User: How can a binder cover a largely nonpolar surface while accommodating the histidine and glutamates along its edge? The target is a pentatricopeptide repeat-containing protein from flowering plants (Mesangiospermae), and the design is a 94-residue minibinder.

Target sequence: MELQGFKPDRVAFIAVLTACRHGGLVREGMELFGQMKKSYGVDPEIDHYHCMVDLLARCGHHKEAEKMIAIMPFPPNALIWRSFLEGCRRHKTTEYQALGLTQLTNN

Starting binder: SLIRILLRVFDAFEDFAEEVERDDRGDDPSARRELREAREDYREQKRRVRRRLRRRDDDDDGGDEDDDFVIFLMIMRAIFQLHKAIQRYLRRAA

A model of the two together, with the target as the first chain:
């Protein structure tokens, strides 16, 4: 009965949140992040917050990304701010493209 | 549920790993072979998870936390192993 040799740790949660980021799975990432400490006893570290900020910002959830930065118990570093700003820039560009297409199809 | 969440992540990460192998033209054949092997292992673990989910669904078990916990660990472990392989593949030198 040695099937439970694996226990999720901080690195396992990095892997899962990274997967959420690449898949654009915002709701899933938020749920998994929220359960790290409460369900699995893993305290989120700065890398987990960075993954969440990157996921949220890439997917256009800028208010939630901003909140994540505000609540983290660490001083935000340049990597986190860069991920936030890059996501804002990318989303803004996508919105311009969508708006232009909408104007064209209305006529 | 948490299992349904992890199943979506399970699928999305396979798609990402496929993109990494397709798009990265590194000159390290051994690293590429390791990534391909890790992707094959990941697909096998996905098949194992799906078989276990079919057994769970056939049982009238609406509260068997042992089965749910095992499925959860299988998914987390598979994601963890593939993540490690991807990181090794993307690293330049150690």
């Amino acid at each position: 009965m040695e099937l439970q040799g694996f226990k999720p740790d901080r690195v396992a949660f990095i892997a899962v949140l990274t997967a959420c980021r690449h898949g654009g799975l915002v709701r899933e990432g938020m749920e998994l992040f929220g359960q790290m400490k409460k369900s699995y006893g893993v305290d989120p570290e700065i890398d987990h917050y960075h993954c969440m900020v990157d996921l949220l910002a890439r997917c256009g959830h800028h208010k939630e990304a901003e909140k994540m930065i505000a609540i983290m118990p660490f001083p935000p570093n340049a990597l986190i701010w860069r991920s936030f700003l890059e996501g804002c820039r990318r989303h803004k560009t996508t919105e311009y493209q969508a708006l232009g297409l909408t104007q064209l199809t209305n006529n | 549920s948490l299992i349904r969440i992890l199943l979506r992540v399970f699928d999305a990460f396979e798609d990402f790993a496929e993109e990494v192998e397709r798009d990265d033209r590194g000159d390290d054949p051994s690293a590429r072979r390791e990534l391909r092997e890790a992707r094959e292992d990941y697909r096998e673990q996905k098949r194992r998870v799906r078989r276990r989910l079919r057994r769970r669904d056939d049982d009238d078990d609406g509260g068997d936390e042992d089965d749910d916990f095992v499925i959860f660990l299988m998914i987390m472990r598979a994601i963890f192993q593939l993540h490690k392989a991807i990181q090794r593949y993307l690293r330049r030198a150690a």

Model: It has to match both shape and polarity, here using its first and third helices. All the structures and changes in binding described are computed, not measured. Each variant is compared with the parent sequence, the best design up to that point.

User: What does His83Tyr do in the binder's third helix?

Model: His83 lies against target Ala15 and Thr18. With the swap, predicted affinity increases greatly, and this variant becomes the parent sequence. Tyr83 meets target Val11, Ile14 and Ala15, a nonpolar patch that may suit histidine poorly. Contacts also shift along the first helix, where binder Val9 moves onto target Val16 and binder Glu19 reaches target His22.

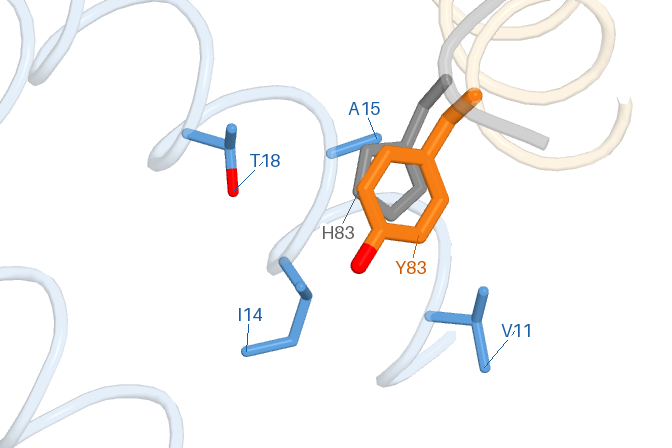
His83Tyr is shown with the old side chain gray, the new one orange, and target Val11, Ile14, Ala15 and Thr18 blue. Dashes in these pictures mark polar contacts in a single prediction; only those that persist from model to model count as bonds in the text.

User: What about Val9Gln in the first helix?

Model: Val9 rests on target Val16. Predicted affinity decreases sharply. The variant has no reliable placement, but burying a polar amide here is plausibly costly.

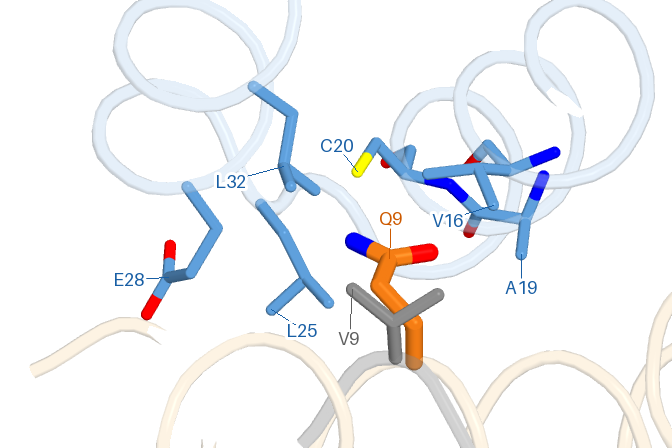
Val9Gln is overlaid on the parent's pose near target Val16, Ala19, Cys20 and Leu25.

User: And Phe16Val, further along that helix?

Model: Phe16 covers target Thr18 and His22. There is a large decrease in predicted affinity. The valine reaches only His22, suggesting that it takes a larger side chain to span both.

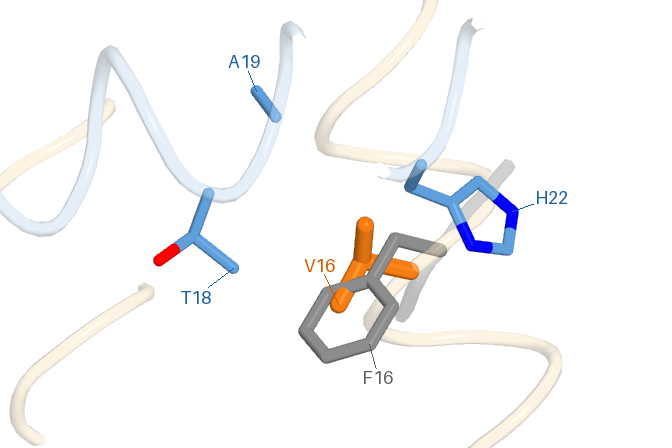
Phe16Val appears beside target Thr18, Ala19 and His22.

User: How does Leu6Met+Val9Thr fare?

Model: In the first helix, Leu6 touches target Leu32 and Val9 touches target Val16. Predicted affinity falls steeply, and the binding geometry is uncertain. Added polarity at position 9 may again be responsible, though the methionine could contribute.

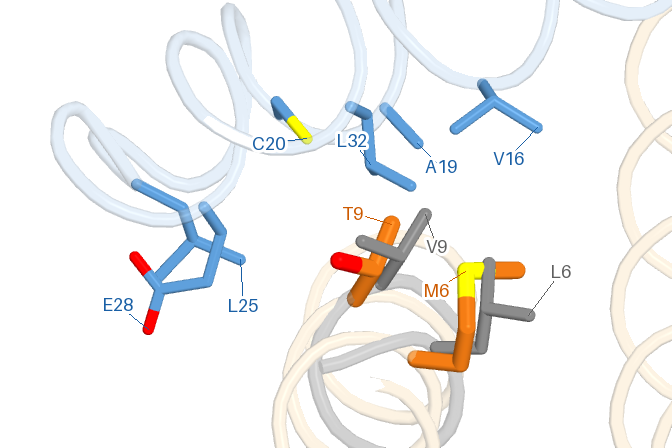
Leu6Met+Val9Thr is drawn with target Val16, Cys20, Leu25 and Leu32.

User: What happens with Phe69Leu+Met76Arg?

Model: Both lie in the third helix. Phe69 has no consistent partner, while Met76 nestles among target Phe6, Pro8, Phe13 and Val16. The pair greatly decreases predicted affinity and leaves no dependable pose. A charge in that hydrophobic hollow is the likelier cause, but this variant does not isolate it.

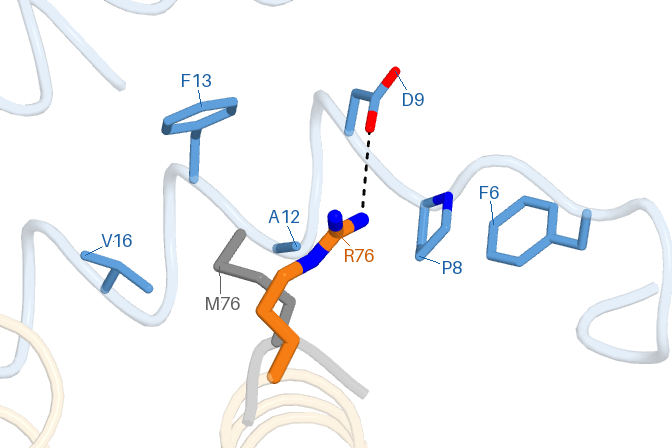
Met76Arg is shown among target Phe6, Pro8, Phe13 and Val16.

User: And Arg77Pro+Tyr83Met, also in the third helix?

Model: Arg77 leans on target Phe6, and Tyr83 on target Val11, Ile14 and Ala15. Predicted affinity drops far below the parent's, and the new contacts cannot be trusted. Proline lacks a backbone amide hydrogen and may disrupt the helix, although either swap could matter.

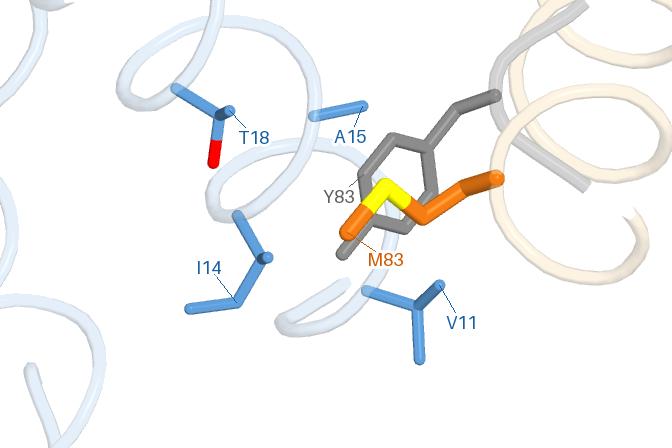
Tyr83Met appears with target Val11, Ile14, Ala15 and Thr18.

User: What does Ala12Ser+Arg77Tyr do?

Model: Binder Ala12, in the first helix, grazes target Ala19, His22, Gly23 and Leu25, while Arg77 contacts target Phe6. Predicted affinity decreases. Tyr77 adds target Leu3, but Ser12 only brushes Gly23 and Leu25, and binder Phe16 and Glu19 lose target Thr18 and His22, respectively. The pair may seat the first helix less well.

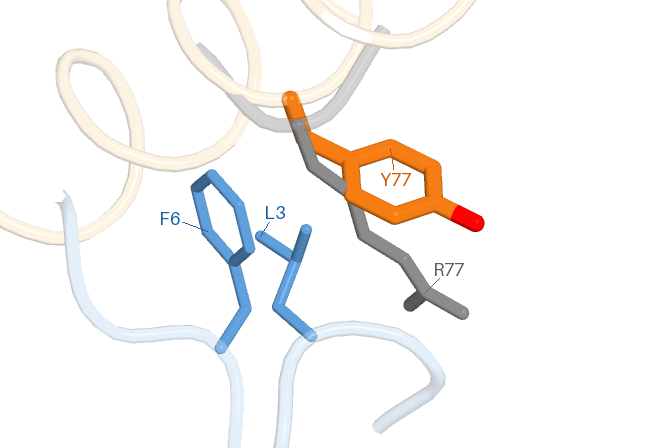
Arg77Tyr is drawn beside target Leu3 and Phe6.

User: How about Asp15Phe?

Model: Asp15, in the first helix, just reaches target His22. The swap lowers predicted affinity. The ring finds no lasting partner, and the helix's contacts rearrange much as in the previous variant, so the cost may be indirect.

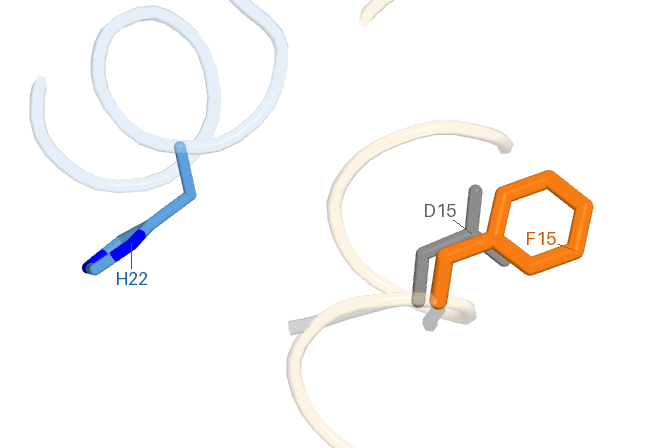
Asp15Phe is shown near target His22.

User: What comes of Phe72Tyr+Tyr83Phe?

Model: Phe72, in the third helix, sits against target Pro8 and Tyr40, and Tyr83 against target Val11, Ile14 and Ala15. Here predicted affinity decreases. Phe83 keeps the same neighbours, whereas Tyr72 loses Pro8. That hints at a poorly accommodated hydroxyl at position 72, without separating the swaps.

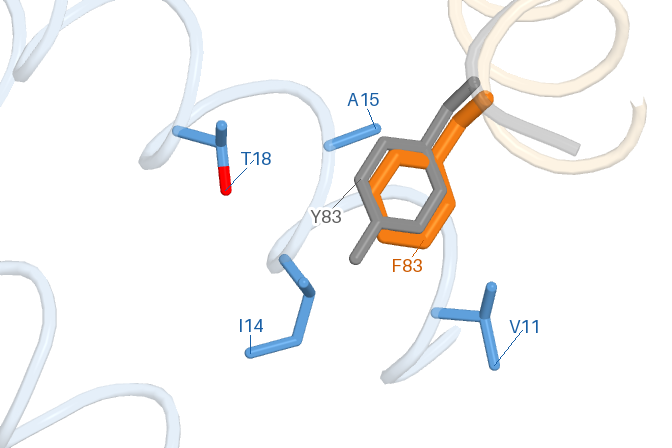
Tyr83Phe appears beside target Val11, Ile14, Ala15 and Thr18.

User: And Phe16Tyr+Phe80Ala?

Model: Phe16 contacts target Thr18 and His22, while Phe80, in the third helix, contacts target Phe6, Val11 and Ala12. Predicted affinity increases, and both swaps join His83Tyr in the parent sequence. Tyr16 retains its partners, and Ala80 touches only target Ala12. Less bulk may let the helix settle, or the new hydroxyl may suit the polar edge; neither swap can be credited alone.

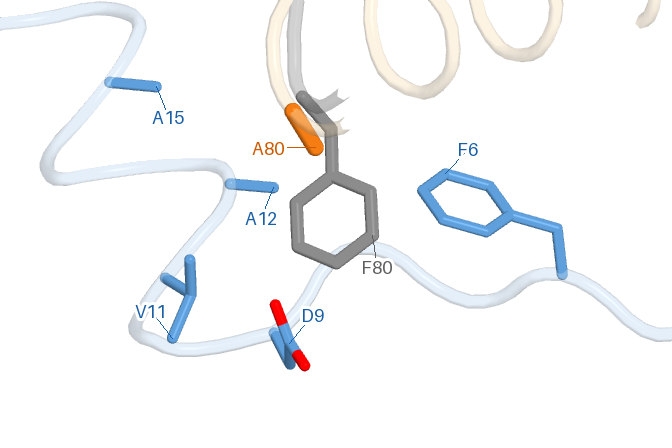
Phe80Ala is drawn with target Phe6, Val11 and Ala12.

User: What does Asp66Glu do?

Model: Asp66, in the third helix, makes no persistent contact with the target. Predicted affinity is essentially unchanged, so the parent sequence stays. Glutamate keeps the charge and also stays clear of the target, which probably explains this.

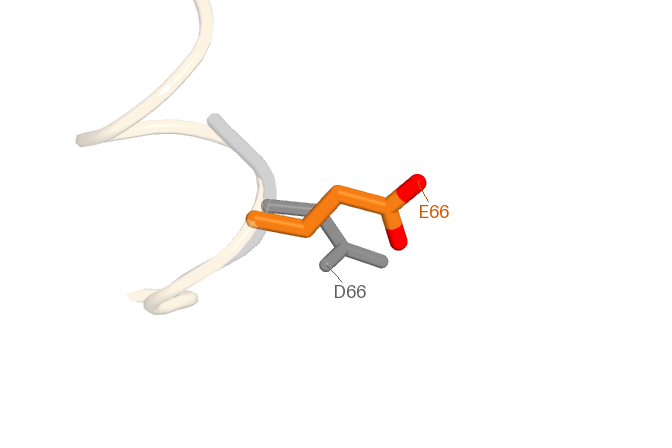
Asp66Glu is shown with no target residue close enough to draw.

User: And Arg77Lys?

Model: Arg77 lies against target Phe6. Predicted affinity holds about level, and the swap is not kept. Lysine touches target Leu3 and Phe6 and hydrogen-bonds to the backbone of target Glu2. Either long, positive side chain seems to serve.

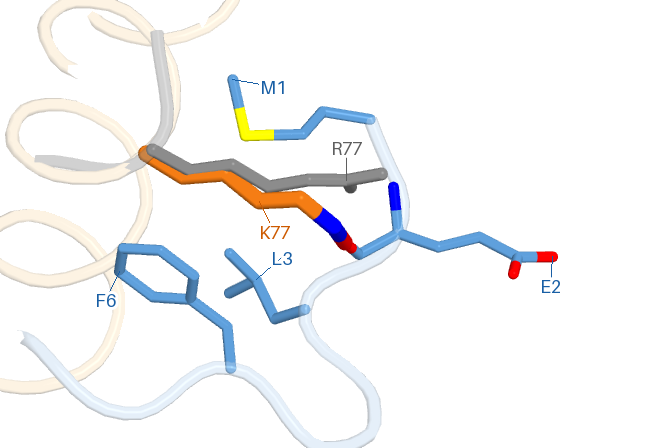
Arg77Lys appears with target Met1, Glu2, Leu3 and Phe6.

User: How does Phe13Ala+Phe72Ile fare?

Model: Binder Phe13, in the first helix, rests on target Ala19, and Phe72 on target Pro8 and Tyr40. Together the swaps increase predicted affinity, and both enter the parent sequence. Ala13 only skims Ala19, as Ile72 does Tyr40. Binder Val9 gains target Cys20 and Tyr83 trades target Val11 for Thr18, while Met76 loses some contact. Smaller side chains may ease the fit, but the contacts do not clearly explain the gain.

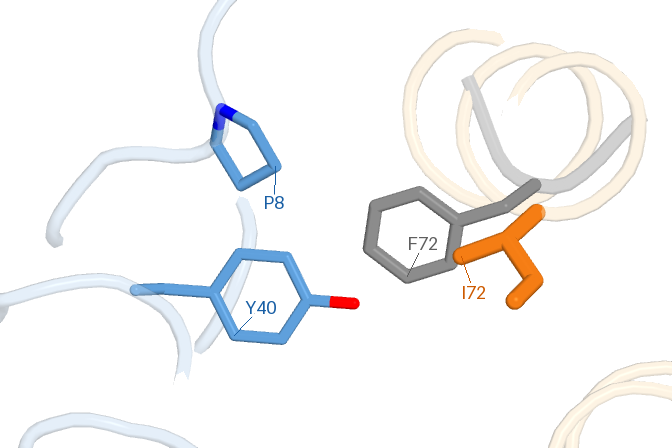
Phe72Ile is drawn beside target Pro8 and Tyr40.

User: What about Tyr83Gly?

Model: Tyr83 now covers target Ile14, Ala15 and Thr18. Predicted affinity hardly moves, and the parent sequence keeps tyrosine. Glycine makes only glancing contact with Ala15, so the ring appears dispensable here. Perhaps the earlier gain came from removing histidine, or the intervening swaps reduce reliance on this position.

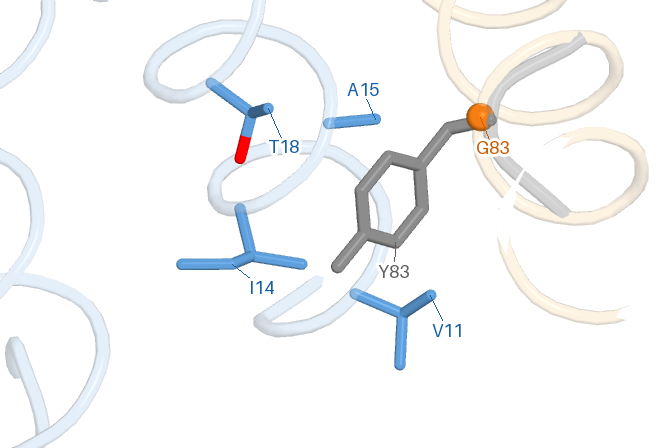
Tyr83Gly is shown with target Val11, Ile14, Ala15 and Thr18.

User: What happens with Ile79Phe?

Model: Ile79, in the third helix, fits against target Ala15 and Val16. Predicted affinity decreases greatly. Phenylalanine keeps Val16 but loses Ala15, suggesting that a broad ring is the wrong shape despite being hydrophobic.

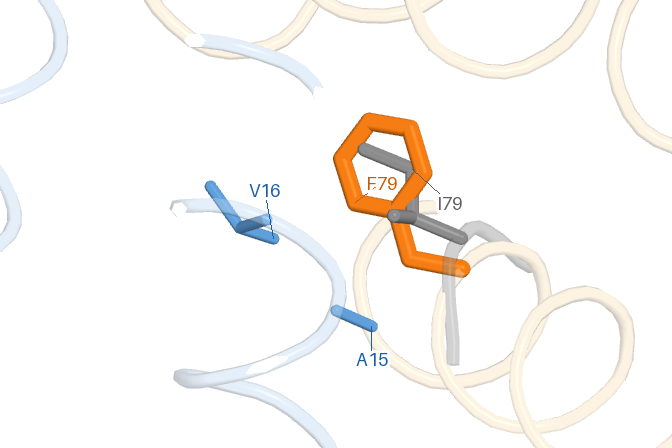
Ile79Phe appears beside target Ala15 and Val16.

User: And Met76Arg by itself?

Model: Met76 now touches target Pro8 and Phe13. The swap brings a steep decrease in predicted affinity. Arginine contacts target Tyr40 instead, while binder Leu73 loses target Pro8 and binder Met74 loses target Leu3. The charge probably avoids the hydrophobic hollow and disturbs nearby packing.

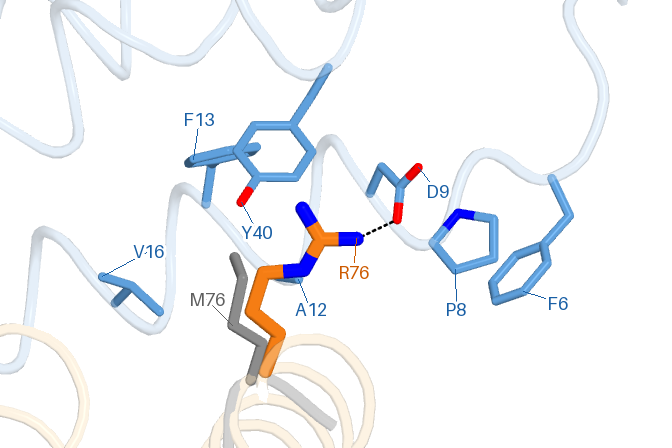
Met76Arg is drawn with target Pro8, Phe13, Val16 and Tyr40.

User: What does Arg8Lys+Ile79Phe do?

Model: Arg8, in the first helix, lies along target Leu25 and forms a salt bridge with target Glu28; Ile79 meets target Ala15 and Val16. Predicted affinity falls sharply. Lysine preserves the salt bridge but loses Leu25, and Phe79 again loses Ala15. Ile79Phe alone could account for the drop, so lysine's effect is unresolved.

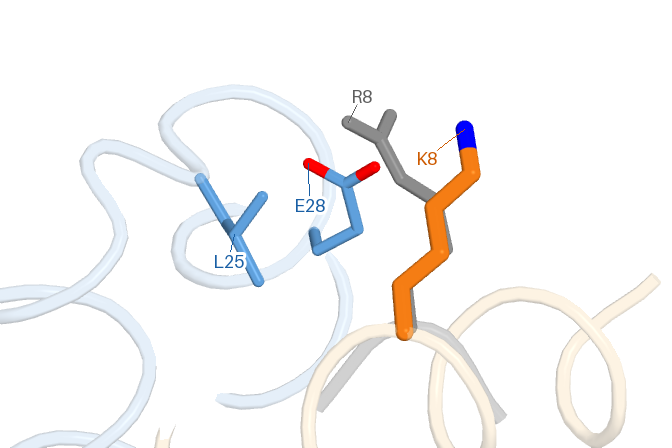
Arg8Lys is shown beside target Leu25 and Glu28.

User: Which design comes out best overall?

Model: It carries Phe13Ala+Phe16Tyr+Phe72Ile+Phe80Ala+His83Tyr. Its predicted affinity is far above the starting binder's, and its interface is modelled with confidence.

Final binder: SLIRILLRVFDAAEDYAEEVERDDRGDDPSARRELREAREDYREQKRRVRRRLRRRDDDDDGGDEDDDFVIILMIMRAIAQLYKAIQRYLRRAA

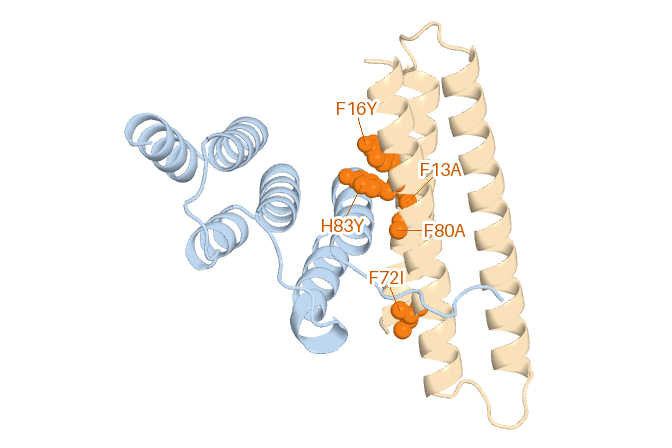
The whole final complex shows the target in pale blue and the binder in pale orange, with side chains that differ from the start as orange spheres.

User: So what does this target want from a binder?

Model: The predictions favor a closely fitted nonpolar core: binder Val9 against target Val16 and Cys20, flexible Met76 against target Pro8 and Phe13, and branched Ile79 against target Ala15 and Val16. Binder Ile5, Leu6 and Leu73 extend that packing, though none is varied alone.

At the edges, they favor an aromatic ring at binder position 16, spanning target Thr18 and His22, and accept arginine or lysine at position 77, by target Leu3 and Phe6. The modelled polar links include binder Arg8 to target Glu28 and binder Glu19 to target His22. Smaller side chains at binder positions 13, 72 and 80 are favored, on the evidence of paired swaps. Tyrosine is preferred to histidine at position 83, although glycine does about as well in the final design.

The predictions argue against a charge at position 76, a bulky ring at 79, a polar side chain at 9, a small one at 16 and, less certainly, proline within the third helix.